User: Which surface does this 76-residue minibinder cover on its target, the 2,3-diphosphoglycerate-dependent phosphoglycerate mutase from Andreprevotia?

Target: MRLLFARHGETDWNAQRRFLGSTDLPLNAHGQTQARALAGRVPDGIDVIVASPLQRAAQTAAAVAERLALPVAHDDAFVERCVGVFEGLNLEEITARYPDEWARKVARQWALAPQGGESIEAVFARVGEGLLRLQQQYAGQTVLLVAHAFVGRVVHALHQPLDAEGFFAYVLDNAQLVEYGQASGLRTLDEARSSFLAPPQAD

Starting binder: GLLEKAYSDFVAKVPRFVRRASARYDQMVAAGASEKQLQRHLDTSILTLKLAVQRYQDDRQDILEGNPGASDRRAR

Reply: Its first two helices cover a target helix carrying Gln59, Ala62 and Glu66, plus the following loop and strand from Ala69 to His74. All structures and binding effects here are computed and would need confirming by experiment.

User: If you tried Arg40 to Glu and Ala75 to Leu in the binder, what would you anticipate?

Reply: A large decline in predicted binding. Arg40 rests against target Pro53 and His74, while Ala75 grazes target Ala37. The variant cannot be placed reliably. Glutamate may repel the target's nearby Asp76, but either replacement could be responsible.

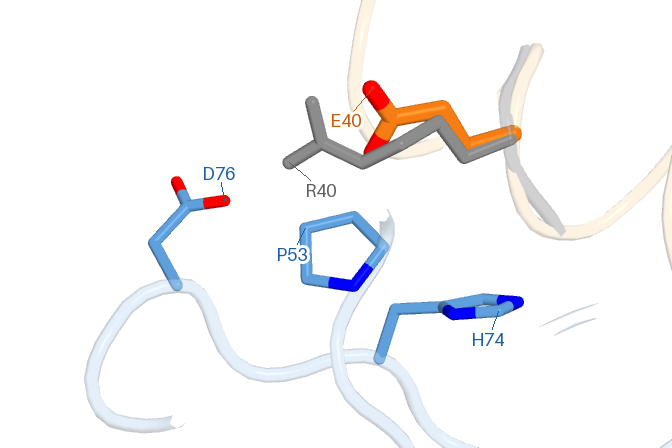
Arg40 to Glu, overlaid on the earlier pose, with the old side chain gray, the new one orange, and target Pro53, His74 and Asp76 blue. The close-ups each come from a single predicted structure, whose polar contacts are dashed; the text goes by what most predictions agree on, which may be fewer bonds.

User: Claim: the Lys13 to Phe variant binds better than the running best. Agree or disagree?

Reply: Disagree; it is predicted to bind far worse. Lys13 forms a salt bridge with target Glu66 and hydrogen-bonds to its backbone. Phenylalanine's ring can do neither, which may explain why no dependable complex emerges.

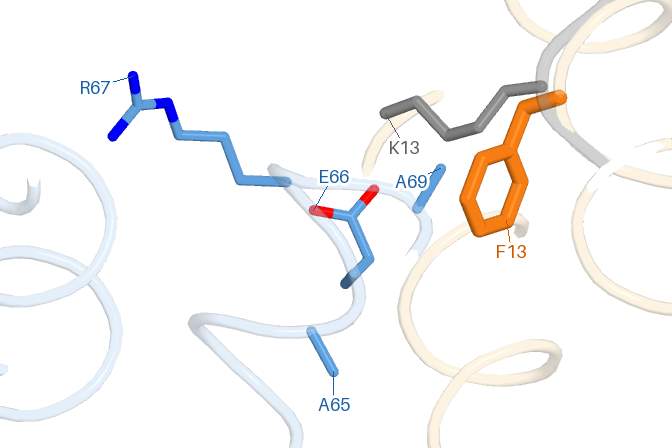
Lys13 to Phe, overlaid on the earlier pose, near target Glu66 and Arg67.

User: Claim: the design with His41 to Phe and Arg55 to Tyr binds about as well as the running best. True or false?

Reply: False; predicted binding is far better, and it becomes the running best. Both old side chains only skim the target. Phe41 now packs against target Pro71 and Val72, a nonpolar patch suited to its ring, and Tyr55 against target Arg36 and Glu66. Binder Asp58 and Asp59 gain salt bridges to that Arg36, and binder Lys13 settles against Glu66. Removing a positive charge may help the binder accommodate the target's arginine, though neither replacement can be credited alone.

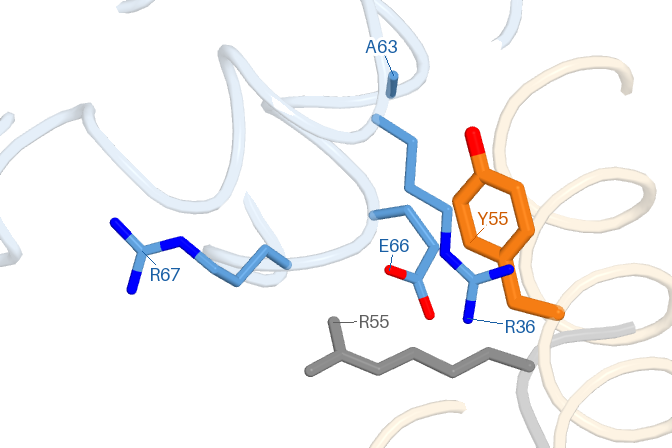
Arg55 to Tyr, with target Arg36, Ala63, Glu66 and Arg67.

User: Assuming the Phe17 to Trp variant were built, would it beat the running best?

Reply: Probably not; it is expected to fall far short. Phe17 lies on target Ala69 and Leu70, and with tryptophan the binder's placement becomes uncertain. The larger ring may not fit against this loop.

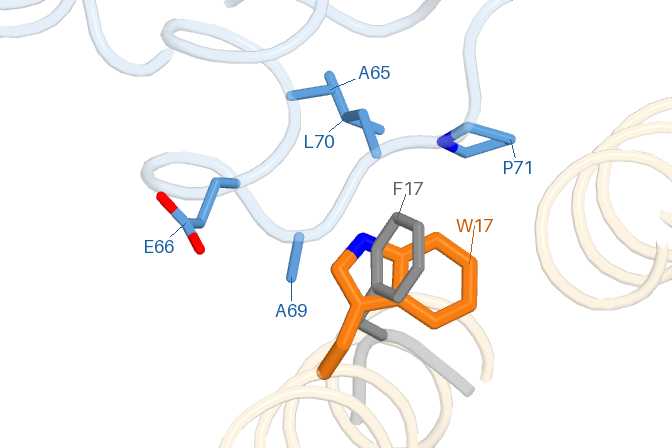
Phe17 to Trp, with target Ala69, Leu70 and Pro71.

User: What would you anticipate from Ala12 to Asp?

Reply: An improvement in predicted binding, so Asp12 joins Phe41 and Tyr55 in the running best. Neither alanine nor aspartate holds a steady contact with the target from this first-helix position, so the contacts leave the gain unexplained.

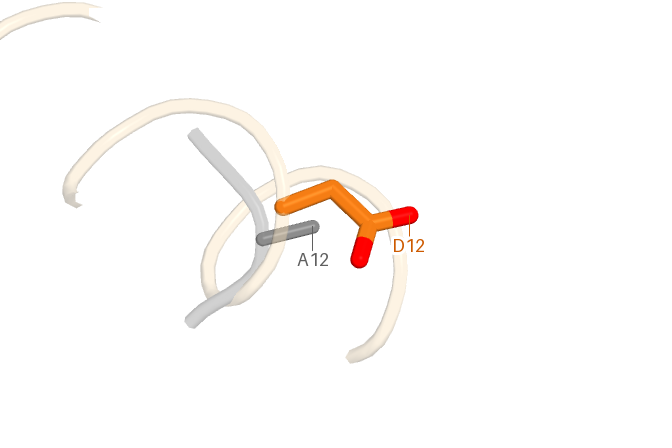
Ala12 to Asp, with no target residue close enough to draw.

User: Claim: Phe17 to His with Tyr55 to Arg makes a better binder. Agree?

Reply: Disagree; computed binding is far worse, with no reliable arrangement. Histidine offers target Ala69 and Leu70 a smaller, more polar ring, while arginine returns a positive charge to the vicinity of target Arg36. Either could hurt.

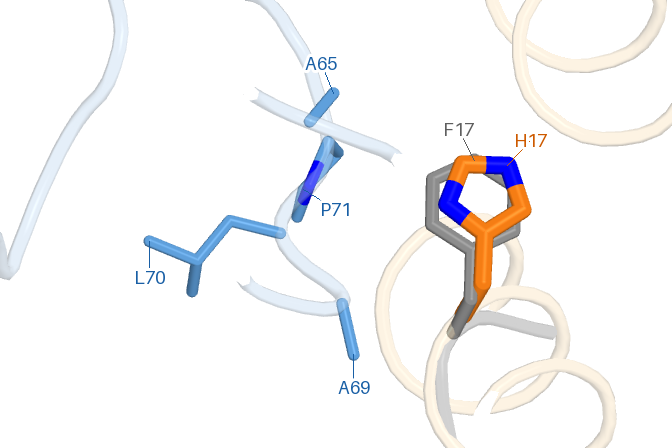
Phe17 to His, overlaid on the earlier pose, near target Ala69 and Leu70.

User: Claim: Thr44 to Val with Asp59 to Glu leaves binding about equal. True or false?

Reply: False; the design is predicted to bind far worse. Valine keeps threonine's packing against target Val72 and His74 but, lacking a hydroxyl, loses the hydrogen bond to His74. The longer Glu59 fails to keep aspartate's salt bridge with target Arg36, and binder Ala75 loses its packing against target Ala37. Both missing polar contacts plausibly matter.

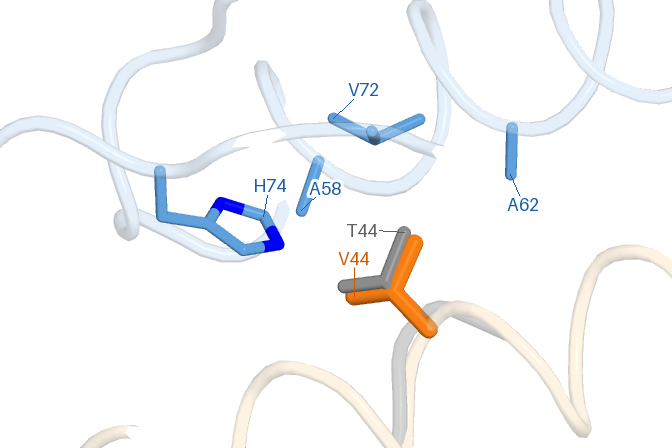
Thr44 to Val, with target Val72 and His74.

User: Would a design with Thr48 to Ser and Asp72 to Glu beat the running best?

Reply: Probably not; they are predicted to be about even, so neither replacement is kept. Ser48 trades threonine's packing against target Ala65 and Glu66 for a hydrogen bond to the backbone of target Ala62. In the third helix, Glu72 leans on target Arg36 where aspartate forms a salt bridge. Gains and losses may cancel.

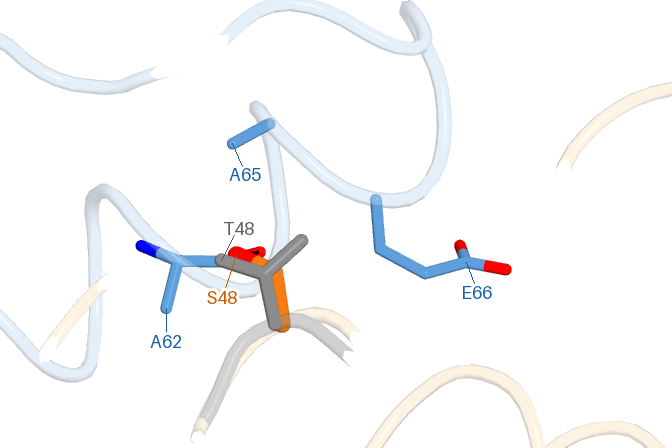
Thr48 to Ser, with target Ala62, Ala65 and Glu66.

User: If you tried Leu51 to Met, what would you expect?

Reply: Essentially no change in predicted binding, and leucine stays. Leu51 covers target Ala62 and Ala63; methionine covers both and also reaches target Gln59. These small alanines seem to accept either hydrophobic partner.

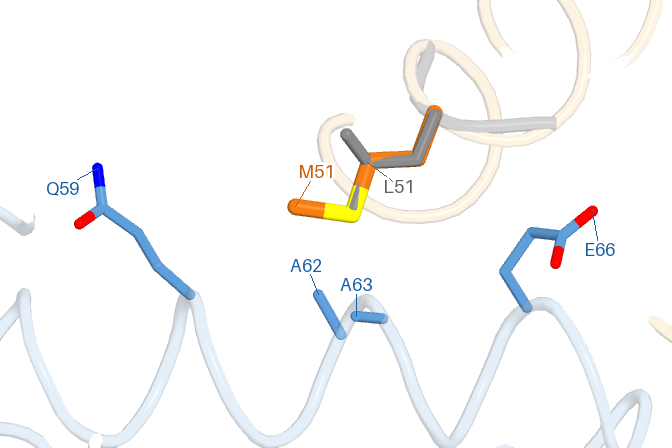
Leu51 to Met, with target Gln59, Ala62 and Ala63.

User: Claim: Leu47 to Asp with Asp59 to Ile improves on the running best. Agree or disagree?

Reply: Disagree; modelled binding is far worse, and the binder finds no convincing position. Leu47 sits against target Gln59 and Ala62, where burying a charge would probably be costly. Isoleucine also cannot reproduce Asp59's salt bridge to target Arg36.

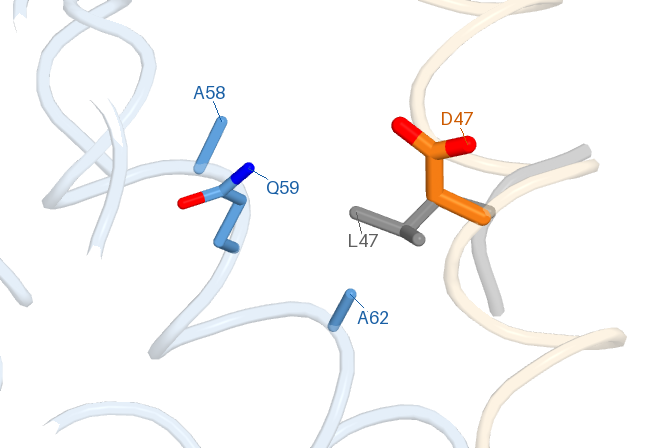
Leu47 to Asp, overlaid on the earlier pose, near target Ala58, Gln59 and Ala62.

User: Claim: with Leu47 to Glu alone, binding stays about equal. True or false?

Reply: False; it is predicted to be far worse. This single replacement is enough to leave the complex uncertain. Leucine's nonpolar contact with the target helix appears important, and a carboxylate, which prefers water, is a poor substitute.

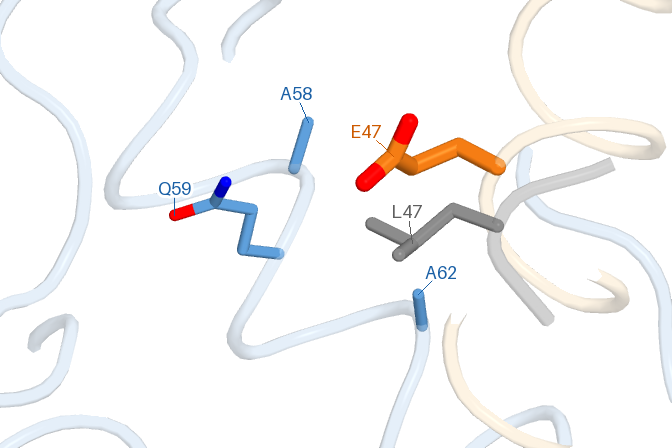
Leu47 to Glu, with target Ala58, Gln59 and Ala62.

User: If built, would Leu47 to Val with Asp72 to Asn beat the running best?

Reply: Probably not; it is expected to fall far short, with no trustworthy placement. Valine is nonpolar but may be too short to reach target Gln59 and Ala62, while neutral asparagine gives up the salt bridge to target Arg36. Their effects cannot be separated.

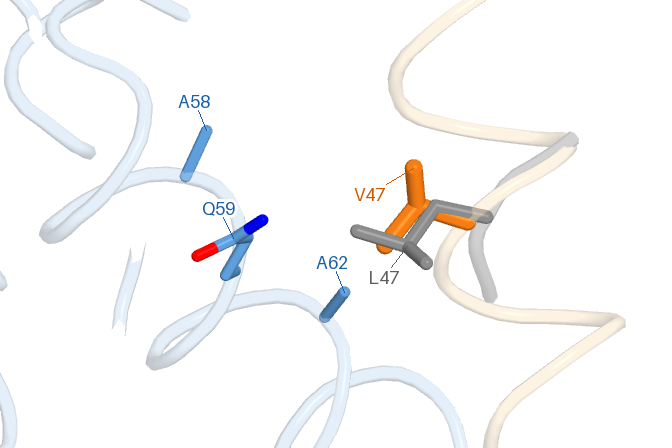
Leu47 to Val, overlaid on the earlier pose, near target Gln59 and Ala62.

User: What outcome would you anticipate for Leu47 to Glu with Thr48 to Leu?

Reply: A large predicted decline. The second helix normally meets target Gln59, Ala62, Ala65 and Glu66 through these positions, but this design has no well-defined fit. Glu47 is already damaging alone, so all we learn about Leu48 is that it offers no rescue.

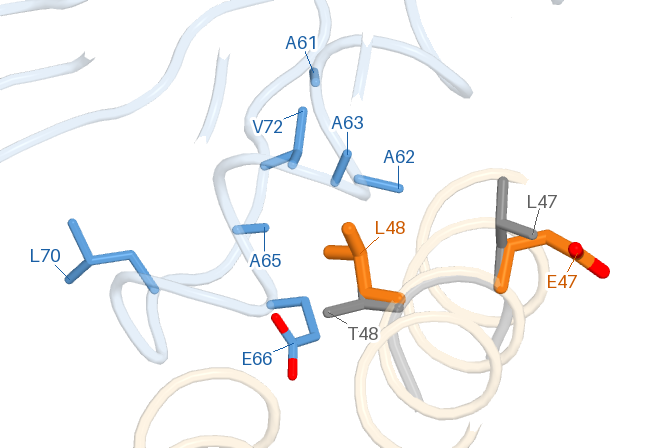
Thr48 to Leu and Leu47 to Glu, overlaid on the earlier pose, near target Ala62, Ala65 and Glu66.

User: Claim: Tyr55 to Phe with Asp72 to Asn binds better. Agree?

Reply: Disagree; predicted binding is far worse. Both original residues contact target Arg36, but the variant shifts to another surface. Phe55 meets target Trp110, Ile120, Ala164, Phe167 and Phe168, Asn72 meets target Arg108, and binder Ala75 leaves target Thr33 and Ala37. Removing a hydroxyl and a charge together may loosen the hold around Arg36, and the new contacts apparently do not compensate.

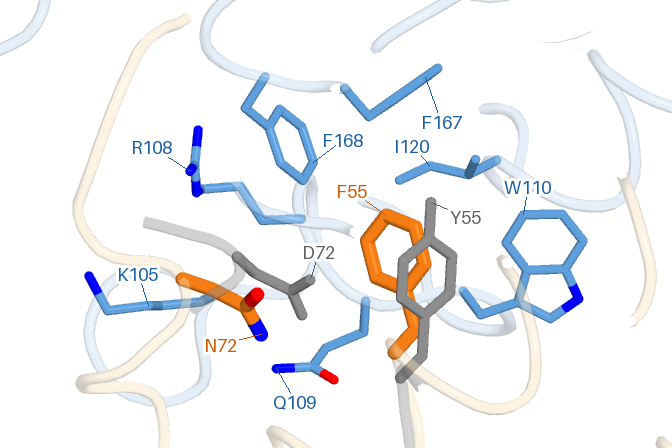
Tyr55 to Phe and Asp72 to Asn, with the old binder overlaid on the new pose, near target Arg108, Trp110 and Phe167.

User: Claim: the Arg74 to Gln variant and the running best bind about equally. True or false?

Reply: True, according to the prediction, and the running best stands. Arg74, in the third helix, only brushes target Thr33; glutamine brushes target Thr33 and Ala37. There seems little to gain or lose at this edge.

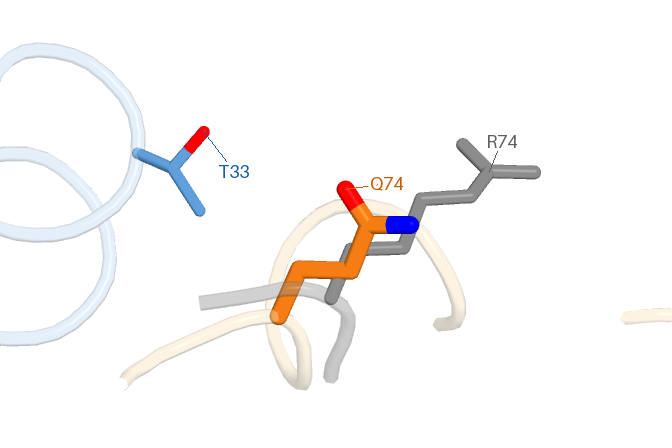
Arg74 to Gln, with target Thr33.

User: Would Tyr55 to Arg with Asp58 to Glu beat the running best?

Reply: Probably not; computed binding falls far short. Glu58 forms a salt bridge with target Arg36, which Asp58 hardly touches in the running best. However, Arg55 puts a like charge beside that arginine and loses tyrosine's contact with target Glu66. Binder Leu51 picks up Glu66, but binder Asp59 loses its salt bridge and Ala75 its packing against target Thr33. Repulsion plausibly outweighs the gains.

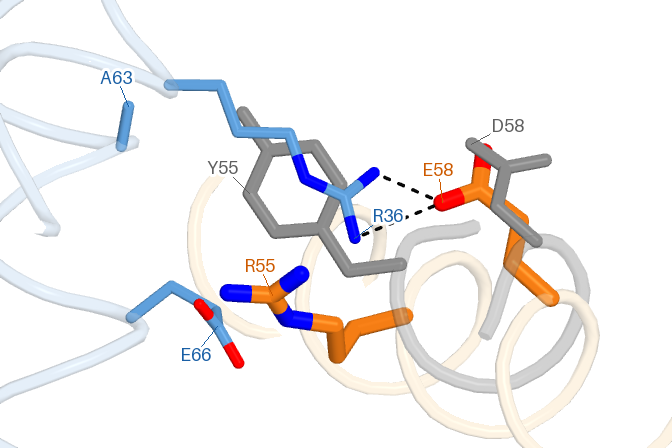
Tyr55 to Arg and Asp58 to Glu, with target Arg36, Ala63 and Glu66.

User: If you tried Asp59 to Gln, what would you anticipate?

Reply: A large decline in predicted binding. Neutral glutamine cannot form aspartate's salt bridge with target Arg36, and the binder's position becomes doubtful. Since glutamate also loses that bridge in a paired replacement, both charge and length may matter.

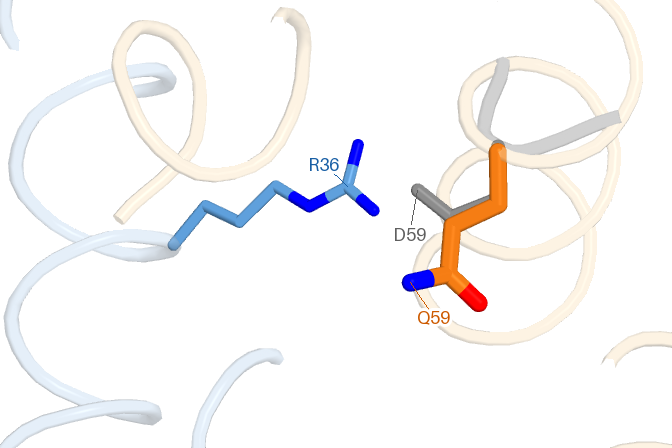
Asp59 to Gln, overlaid on the earlier pose, near target Arg36.

User: Which design comes out best overall?

Reply: The one carrying Ala12 to Asp, His41 to Phe and Arg55 to Tyr. It is predicted to bind far better than the start, with a confidently modelled interface.

Final binder: GLLEKAYSDFVDKVPRFVRRASARYDQMVAAGASEKQLQRFLDTSILTLKLAVQYYQDDRQDILEGNPGASDRRAR

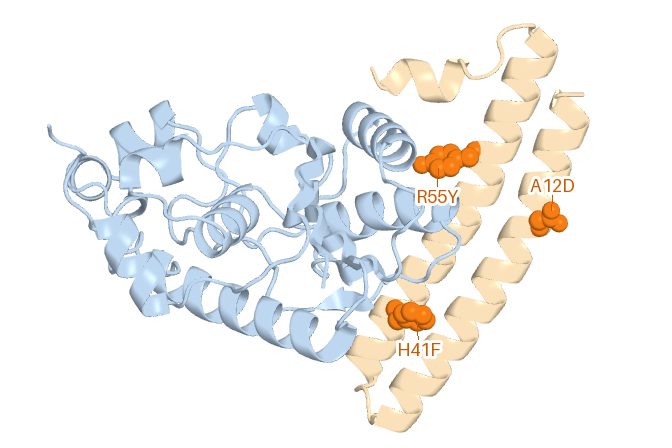
The whole final complex, with the target pale blue, the binder pale orange, and side chains that differ from the start as orange spheres.

User: What does this target want from a binder?

Reply: The predictions favor nonpolar side chains of suitable size along the target's helix and loop: binder Phe17 against Ala69 and Leu70, Phe41 against Pro71 and Val72, Leu47 against Gln59 and Ala62, and leucine or methionine at 51 against Ala62 and Ala63.

They also favor specific polar partners: binder Lys13 for target Glu66, probably Thr44 for target His74, and Arg40 for target Asp76, with which it forms a salt bridge in the final design. Target Arg36 appears best served by binder Tyr55 together with the short acids Asp59 and Asp72. Binder Asp12 helps without a steady contact.

In the binder, they argue against an acid at 47, tryptophan at 17, and losing the charge at 13 or 59. Less directly, paired replacements warn against arginine at 55 and a neutral residue at 72.